The target, a Cupin 2 conserved barrel domain-containing protein from unclassified Chloroflexota, or possibly one domain of it: MPGLMKKNLDAPDETMSYPDGSRAQMLALGESFVARSTLLPGWSWDTQVRRYGGGPSCPMTHREYVVSGRIRYVFDDGSEAEAQPGDHLLIPPGHRGAVIGGEPCVLLDW

The starting antibody Fv, with its heavy and light variable domains: VH: EVQLVQSGAEVKKPGESLRISCKGSGYEFTFGSITWVRQMPGKGLEWMGRINTNNSRTNYSPSFQGHVTISADKSISTAYLQWSSLKASDTAMYYCARANTFDFYAIDYWGQGTLVTVSS VL: DIQMTQSPSSLSASVGDRVTITCRASQSIDNHLNWYQQKPGKAPKLLIYAASYRESGVPSRFSGSGSGTDFTLTISSLQPEDFATYYCQQSYFFIRYTFGQGTKVEIK

Predicted structure:
Amino acid sequence: MPGLMKKNLDAPDETMSYPDGSRAQMLALGESFVARSTLLPGWSWDTQVRRYGGGPSCPMTHREYVVSGRIRYVFDDGSEAEAQPGDHLLIPPGHRGAVIGGEPCVLLDW
Amino acid sequence: EVQLVQSGAEVKKPGESLRISCKGSGYEFTFGSITWVRQMPGKGLEWMGRINTNNSRTNYSPSFQGHVTISADKSISTAYLQWSSLKASDTAMYYCARANTFDFYAIDYWGQGTLVTVSS
Amino acid sequence: DIQMTQSPSSLSASVGDRVTITCRASQSIDNHLNWYQQKPGKAPKLLIYAASYRESGVPSRFSGSGSGTDFTLTISSLQPEDFATYYCQQSYFFIRYTFGQGTKVEIK
């Protein structure tokens, strides 16, 4: 039965950890999920995922919001886009991200 | 080459305990999740539960919660599935498999399976 | 939990036929849908991930499509080695997966 359901990303259902100490904290809530990624400077798909057995690009669709920091996306067709705080993105499959600059990039995904 | 090698077939009686194993190689064991899948004779695949091999967090299907225990020893890259008291209905093939923890991908590598026979 | 319903439960087809298997989720799972092939006596093998991406080494006659709740696995020209049972599986809830009941493909 639907009613108020409350969880907090500081007490996640799951934490995915990257070799560089970046992480994604994830919650399953009702019929959906939400994730908060904290990606450290120097984080990229190529260095933290592909190098450790992931595919050449992310095959998932992301509905994403940039909370802080900046990130660049490169797509399989060679196009690129940069995102900054306040950007709300619908990211198609076939992308590779890389954190830009010296500050962590914090993202929300759902 | 990623490999998951499971322990050998088991023949048991109801009420006995059992622990079967799944050893991963060819990848960093702590960057994945190990899931366990049951296949009863002539039936389909049933997800039983998983363990995050980095932080040891487990999640179980409601059908298996309280009946089995999933654990891992990351020092030897091995996950375990354990029963404290087997039932005849536990007769099945049991697969371990790697679930990609990056971006929620599929179960990309499967062990060869462990046949567990529990005779009444 | 998300229910995954496959159709048909079984089918018979000839070598060279186009075969289509469908999978329906009880709620939207975006493209978090995977397909597996299992031959008798063998472990399952990943064919398609993220609804439409072919796993390395999988022949191009296998393709997947769909998003949301309705998904399709297509074998464009059935080969003798494609005799197997096919399963869809959702990975939307990353801590609790669900398989479809399977579709057995038999060669006429």

The site spanned several strands and loops of the target. The heavy chain met the stretch from D13 to P19, where heavy R50 formed a salt bridge with target E14. The light chain covered the target's M26 to F33 segment and its P59–M60 loop, with a second salt bridge from light D30 to target R63. Numbering is sequential along each chain, and residues not marked heavy or light belong to the target. All structures and binding effects here were model predictions, and experiments might show otherwise.

The first candidate changed heavy N to F at position 52 and light Y to F at position 92. Heavy N52 had hydrogen-bonded to E14 and the T15 backbone, while light Y92 lay against F33. The pair was predicted to bind far worse than the starting design. Heavy F52 only packed on E14, light F92 grazed F33, and the heavy R50 salt bridge disappeared. Losing polar partners around E14 was a plausible cause, and the starting design remained the template.

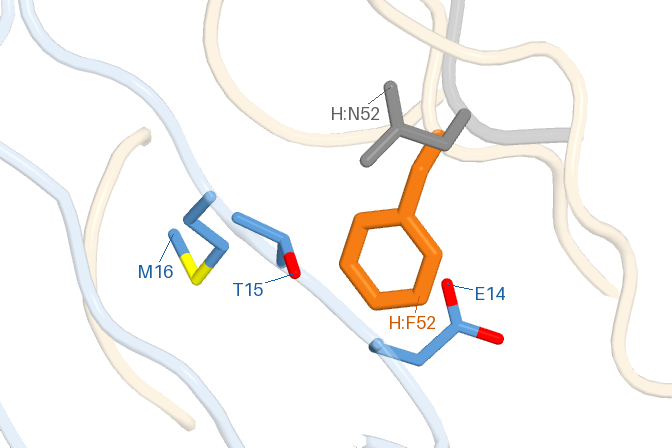
Heavy N to F at position 52 beside target E14, T15 and M16, with the old side chain gray, the new one orange and target residues blue. Here and below, any dashes link polar atoms that lie close in one sampled model; a bond that most other predictions lack is treated as absent in the text.

The next candidate combined light Y to W at position 53 with light Y to F at position 92. These tyrosines had touched the target's P59 and P93, and its F33, respectively. Together the substitutions were expected to enhance affinity, and this design became the template. Light W53 packed on P59 and G94, light F92 reached S32 as well as F33, and heavy Y105 gained a hydrogen bond to E14. A broad indole may suit the proline-rich surface, though neither substitution could be credited alone.

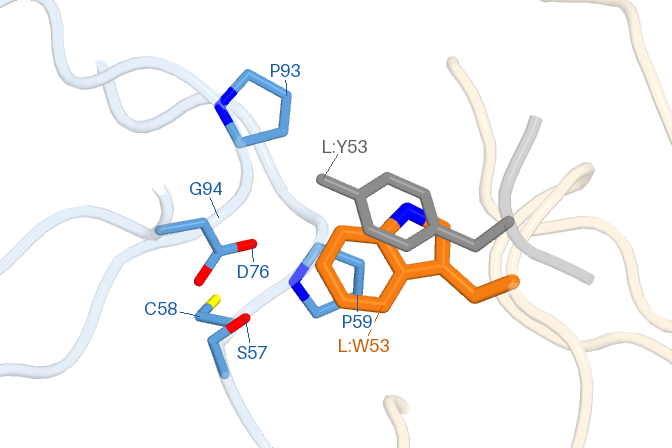
Light Y to W at position 53, near target P59, P93 and G94.

Heavy F31, which rested on target P19, was then changed from F to Y. Predicted binding was about the same, and the template stayed. The new ring kept the proline contact, so the hydroxyl seemed to be tolerated without adding anything.

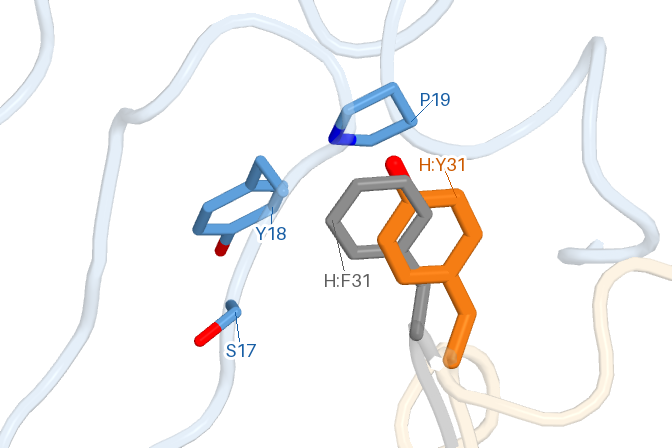
Heavy F to Y at position 31, with target S17, Y18 and P19.

Two heavy substitutions followed, N to P at position 52 and F to V at position 102. The asparagine had bonded to E14 and T15, and the phenylalanine had sat among target M16, Y18, V49 and Y52. This candidate was predicted to bind worse and was dropped. Heavy P52 made neither hydrogen bond, although heavy N54 picked up the T15 backbone, and heavy V102 reached only V49. Either the missing amide or the underfilled hydrophobic patch could have been responsible.

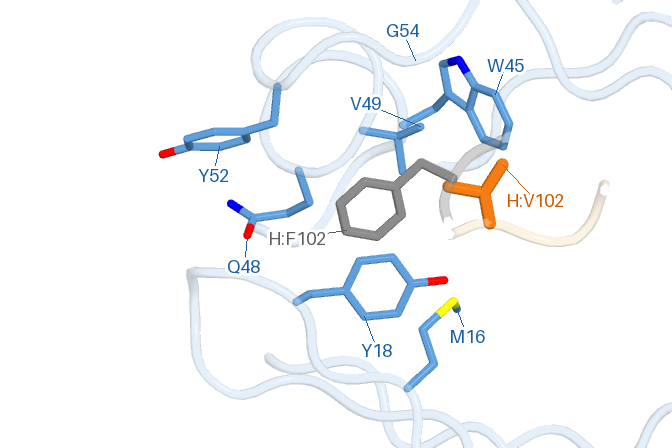
Heavy F to V at position 102, among target M16, Y18, V49 and Y52.

In the light chain, Y to F at position 49 was paired with F to L at position 93. Light Y49, a framework residue, had packed on P59, and light F93 on A28, E31 and S32. The combination was predicted to diminish binding, leaving the template in place. Light F49 kept P59, but light L93 lost A28, and heavy N52 let go of the T15 backbone. These scattered changes did not single out a cause.

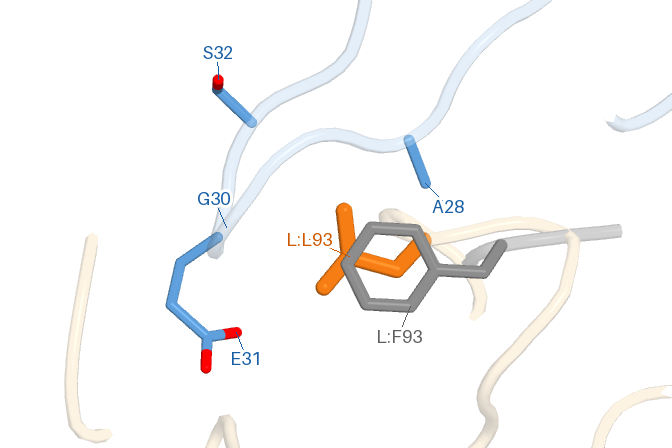
Light F to L at position 93, beside target A28, E31 and S32.

Another candidate changed light F to G at position 93 and light F to W at position 94. The first ring had covered A28, E31 and S32, and the second M26 and F33. Affinity was expected to fall, so neither was kept. Light G93 made almost no contact, light W94 extended to V34 and A35, and heavy Y105 lost its hold on E14 and M26. The larger ring may have disturbed that neighbor, or the glycine may have loosened the loop.

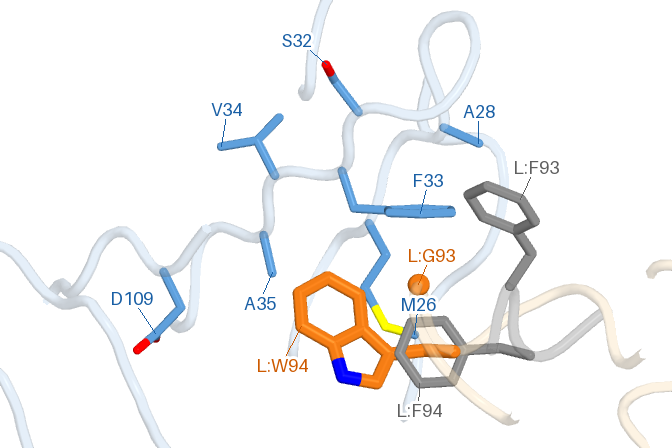
Light F to G at position 93 and F to W at position 94, near target M26, A28, F33 and A35.

Heavy N to L at position 52 was tried alone, replacing the amide that bonded to E14 and the T15 backbone. It was predicted to bind far worse and was discarded. Leucine packed on E14 but formed neither bond. Since it is close to asparagine in size, the position probably needed hydrogen bonding, a reading that also fit the phenylalanine and proline variants.

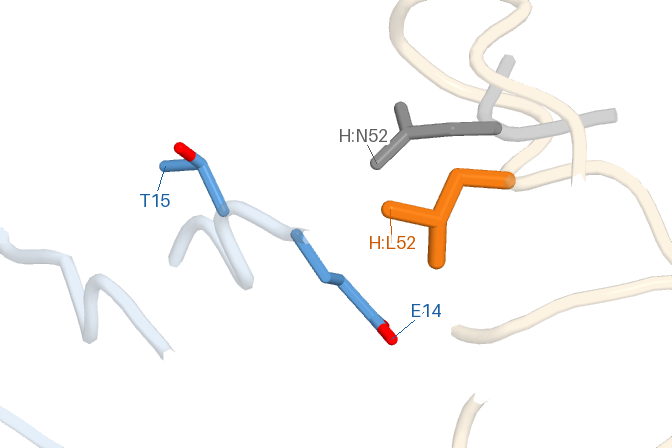
Heavy N to L at position 52, with target E14 and T15.

Light N to I at position 31 came with light F to W at position 93. The asparagine had bonded to the P59 backbone, and the phenylalanine had lain on A28, E31 and S32. The prediction showed little change in binding, and the template was retained. Light I31 traded the bond for packing on P59 and M60, while light W93 added G30. Gains and losses may have canceled, or both substitutions may have been neutral.

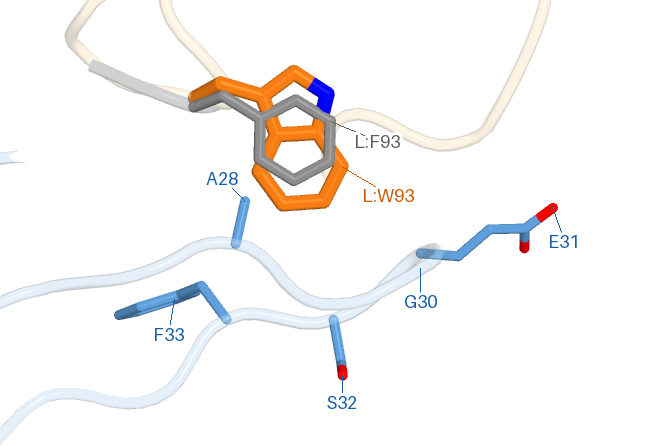
Light F to W at position 93, along target A28, G30, E31 and S32.

The heavy chain next received F to R at position 31 and R to S at position 98. Heavy F31 had touched P19, whereas heavy R98 had no lasting target contact. A large reduction in affinity was expected, and the pair was set aside. Heavy R31 still met P19 and heavy S98 stayed clear of the target, but heavy D103 and heavy Y105 lost hydrogen bonds. An arginine at the base of CDR-H3 often supports that loop, so the damage may have been indirect, though the new charge beside P19 could also have contributed.

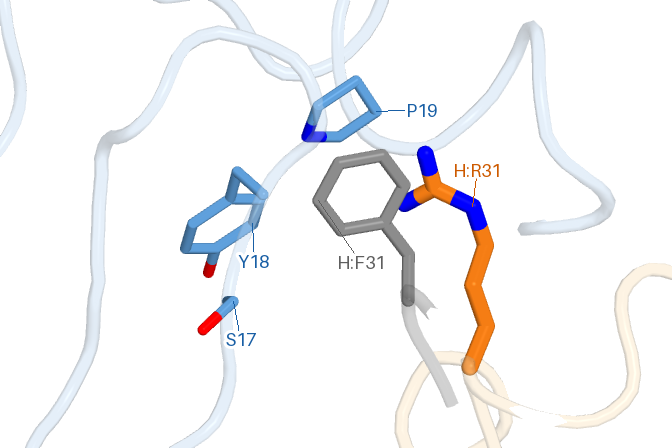
Heavy F to R at position 31, beside target S17, Y18 and P19.

Heavy N100 had only brushed target G53 before it was changed from N to L. This candidate was predicted to bind about as well as the template and did not replace it. Leucine packed on G53 and heavy N54 gained a bond to S17, but heavy F104 lost W45 and C58. The new contacts apparently just offset the old.

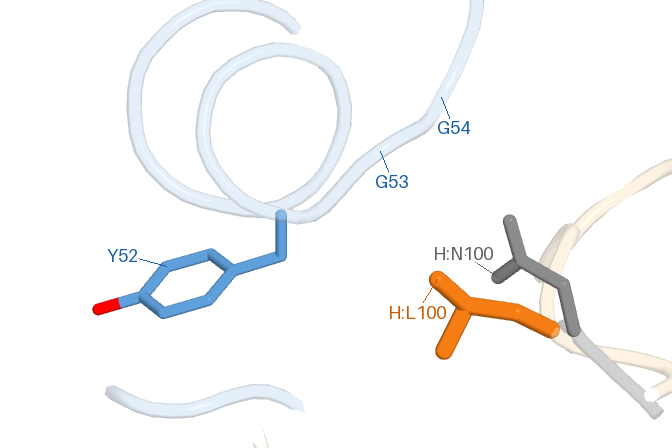
Heavy N to L at position 100, near target Y52, G53 and G54.

Light F to Y at position 93 added a hydroxyl to the ring lying on A28, E31 and S32. The substitution was predicted to diminish binding sharply and was not adopted. Tyrosine bonded to the G30 backbone and left S32, while heavy Y105 lost its bond to E14 and heavy F102 lost target Y52. The new bond may have shifted the whole Fv, but local contacts did not explain so large an effect.

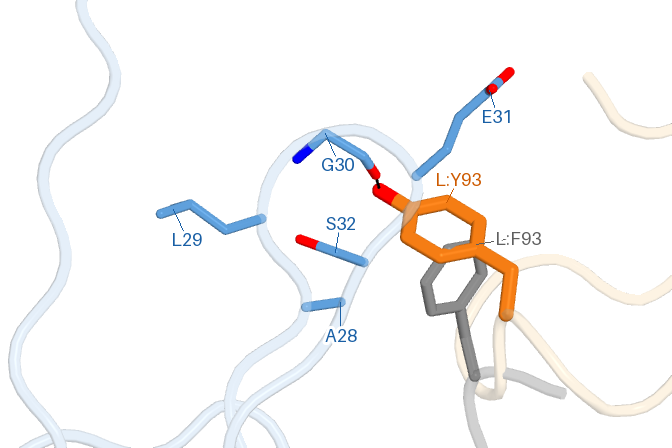
Light F to Y at position 93, with target A28, G30, E31 and S32.

Heavy Y to L at position 105 was combined with light Y to N at position 49. The heavy tyrosine had bonded to E14 and packed on it and M26, and the light one had rested on P59. Binding was predicted to be worse, so the template stood. Heavy L105 had no stable contact, and light N49 only skimmed P59 and M60. Both replacements were probably too short, though their effects could not be separated.

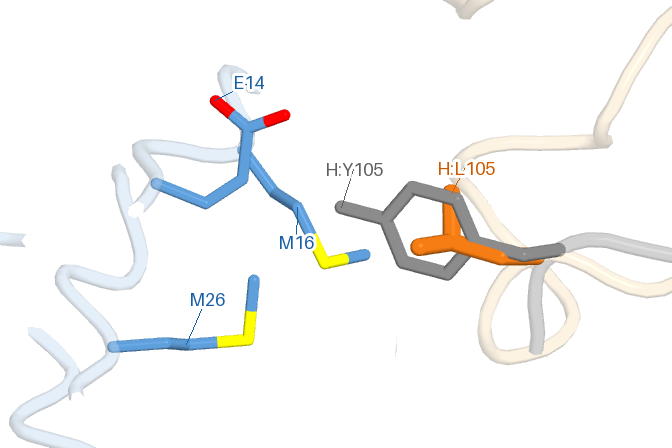
Heavy Y to L at position 105, near target E14, M16 and M26.

A further candidate changed heavy F to G at position 102 and light F to N at position 93. The heavy ring had contacted target M16, Y18, V49 and Y52, and the light ring A28, E31 and S32. The pair was expected to reduce affinity and was rejected. Heavy G102 scarcely reached W45 and V49, light N93 lost steady contact, and heavy F104 left W45 and C58. As with valine at heavy 102, a vacated hydrophobic patch was a likely contributor.

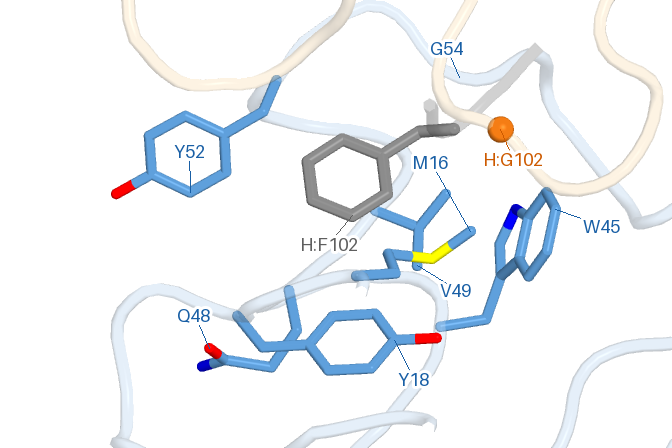
Heavy F to G at position 102, among target M16, Y18, V49 and Y52.

Light W to D at position 53 replaced the indole lying on P59 and G94. On its own, this was predicted to bind far worse, and tryptophan was kept. Aspartate made only slight contact with P59. A short, charged side chain presumably could not cover this surface as tyrosine or tryptophan had, and nearby target D76 may have repelled it.

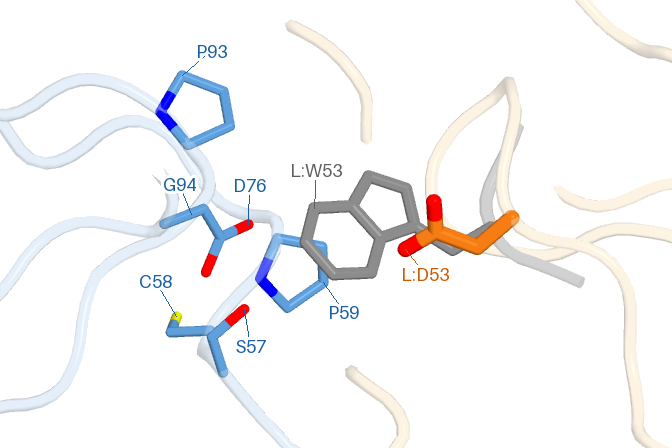
Light W to D at position 53, near target P59, D76, P93 and G94.

Light F to N at position 93 returned, now with light I to L at position 95. The phenylalanine had touched A28, E31 and S32, and the isoleucine E14. Expected affinity was essentially unchanged, as was the template. Light N93 again made no steady contact, and light L95 moved to D13. Unless leucine compensated, the ring at light 93 was dispensable, which pointed to heavy G102 as the greater problem in the earlier pairing.

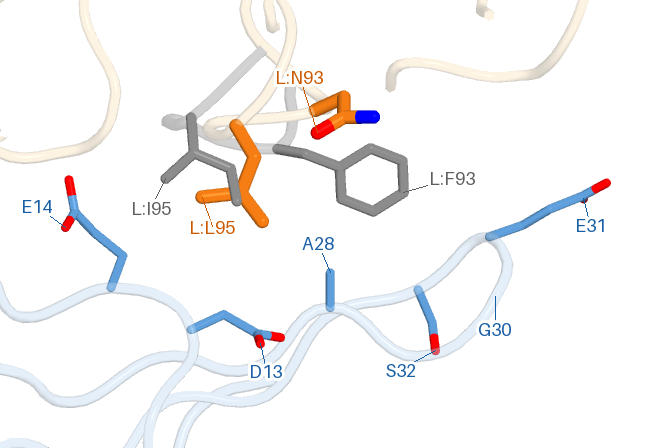
Light F to N at position 93 and I to L at position 95, with target D13, E14, A28, E31 and S32.

Heavy D to Q at position 103 altered a residue that had hydrogen-bonded to the G55 backbone. It was predicted to boost binding and became the template. Glutamine gave up that bond and only brushed G53 and G54, while light H32 gained packing on F33. The contacts did not clearly account for the gain. One possibility was that a neutral amide cost less to shield from water than a carboxylate beside this glycine-rich loop.

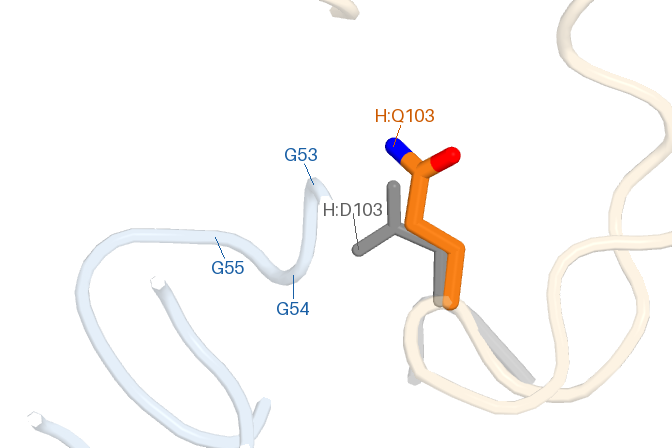
Heavy D to Q at position 103, beside target G53, G54 and G55.

The best design carried light Y to W at position 53, light Y to F at position 92 and heavy D to Q at position 103. It was predicted to bind far better than the starting Fv, with a confidently modelled interface.

Its sequence was: VH: EVQLVQSGAEVKKPGESLRISCKGSGYEFTFGSITWVRQMPGKGLEWMGRINTNNSRTNYSPSFQGHVTISADKSISTAYLQWSSLKASDTAMYYCARANTFQFYAIDYWGQGTLVTVSS VL: DIQMTQSPSSLSASVGDRVTITCRASQSIDNHLNWYQQKPGKAPKLLIYAASWRESGVPSRFSGSGSGTDFTLTISSLQPEDFATYYCQQSFFFIRYTFGQGTKVEIK

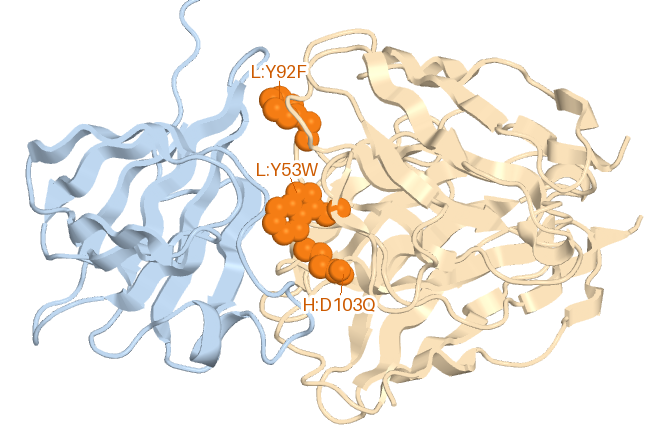
The final complex, with the target pale blue, the binder pale orange and side chains that differ from the start as orange spheres.

The predictions favored polar partners around target E14: asparagine at heavy 52, supported by heavy R50 and heavy Y105. They favored a large aromatic at light 53 over P59 and, on evidence from paired substitutions, phenylalanine at heavy 102 against target M16, Y18, V49 and Y52. Heavy F104 and light Y49 also covered P59, while light F92 and light F94 met F33. The salt bridge from light D30 to R63 was present in both the starting and final designs but was never tested. Neutral glutamine was preferred to aspartate at heavy 103, and heavy 31 accepted either phenylalanine or tyrosine.

The predictions weighed most clearly against hydrophobic residues at heavy 52, aspartate at light 53 and tyrosine at light 93, although that last position accepted tryptophan or asparagine in certain pairings. They also gave reason for caution in shrinking heavy 102 or heavy 105, or in changing heavy 31 and heavy 98 together.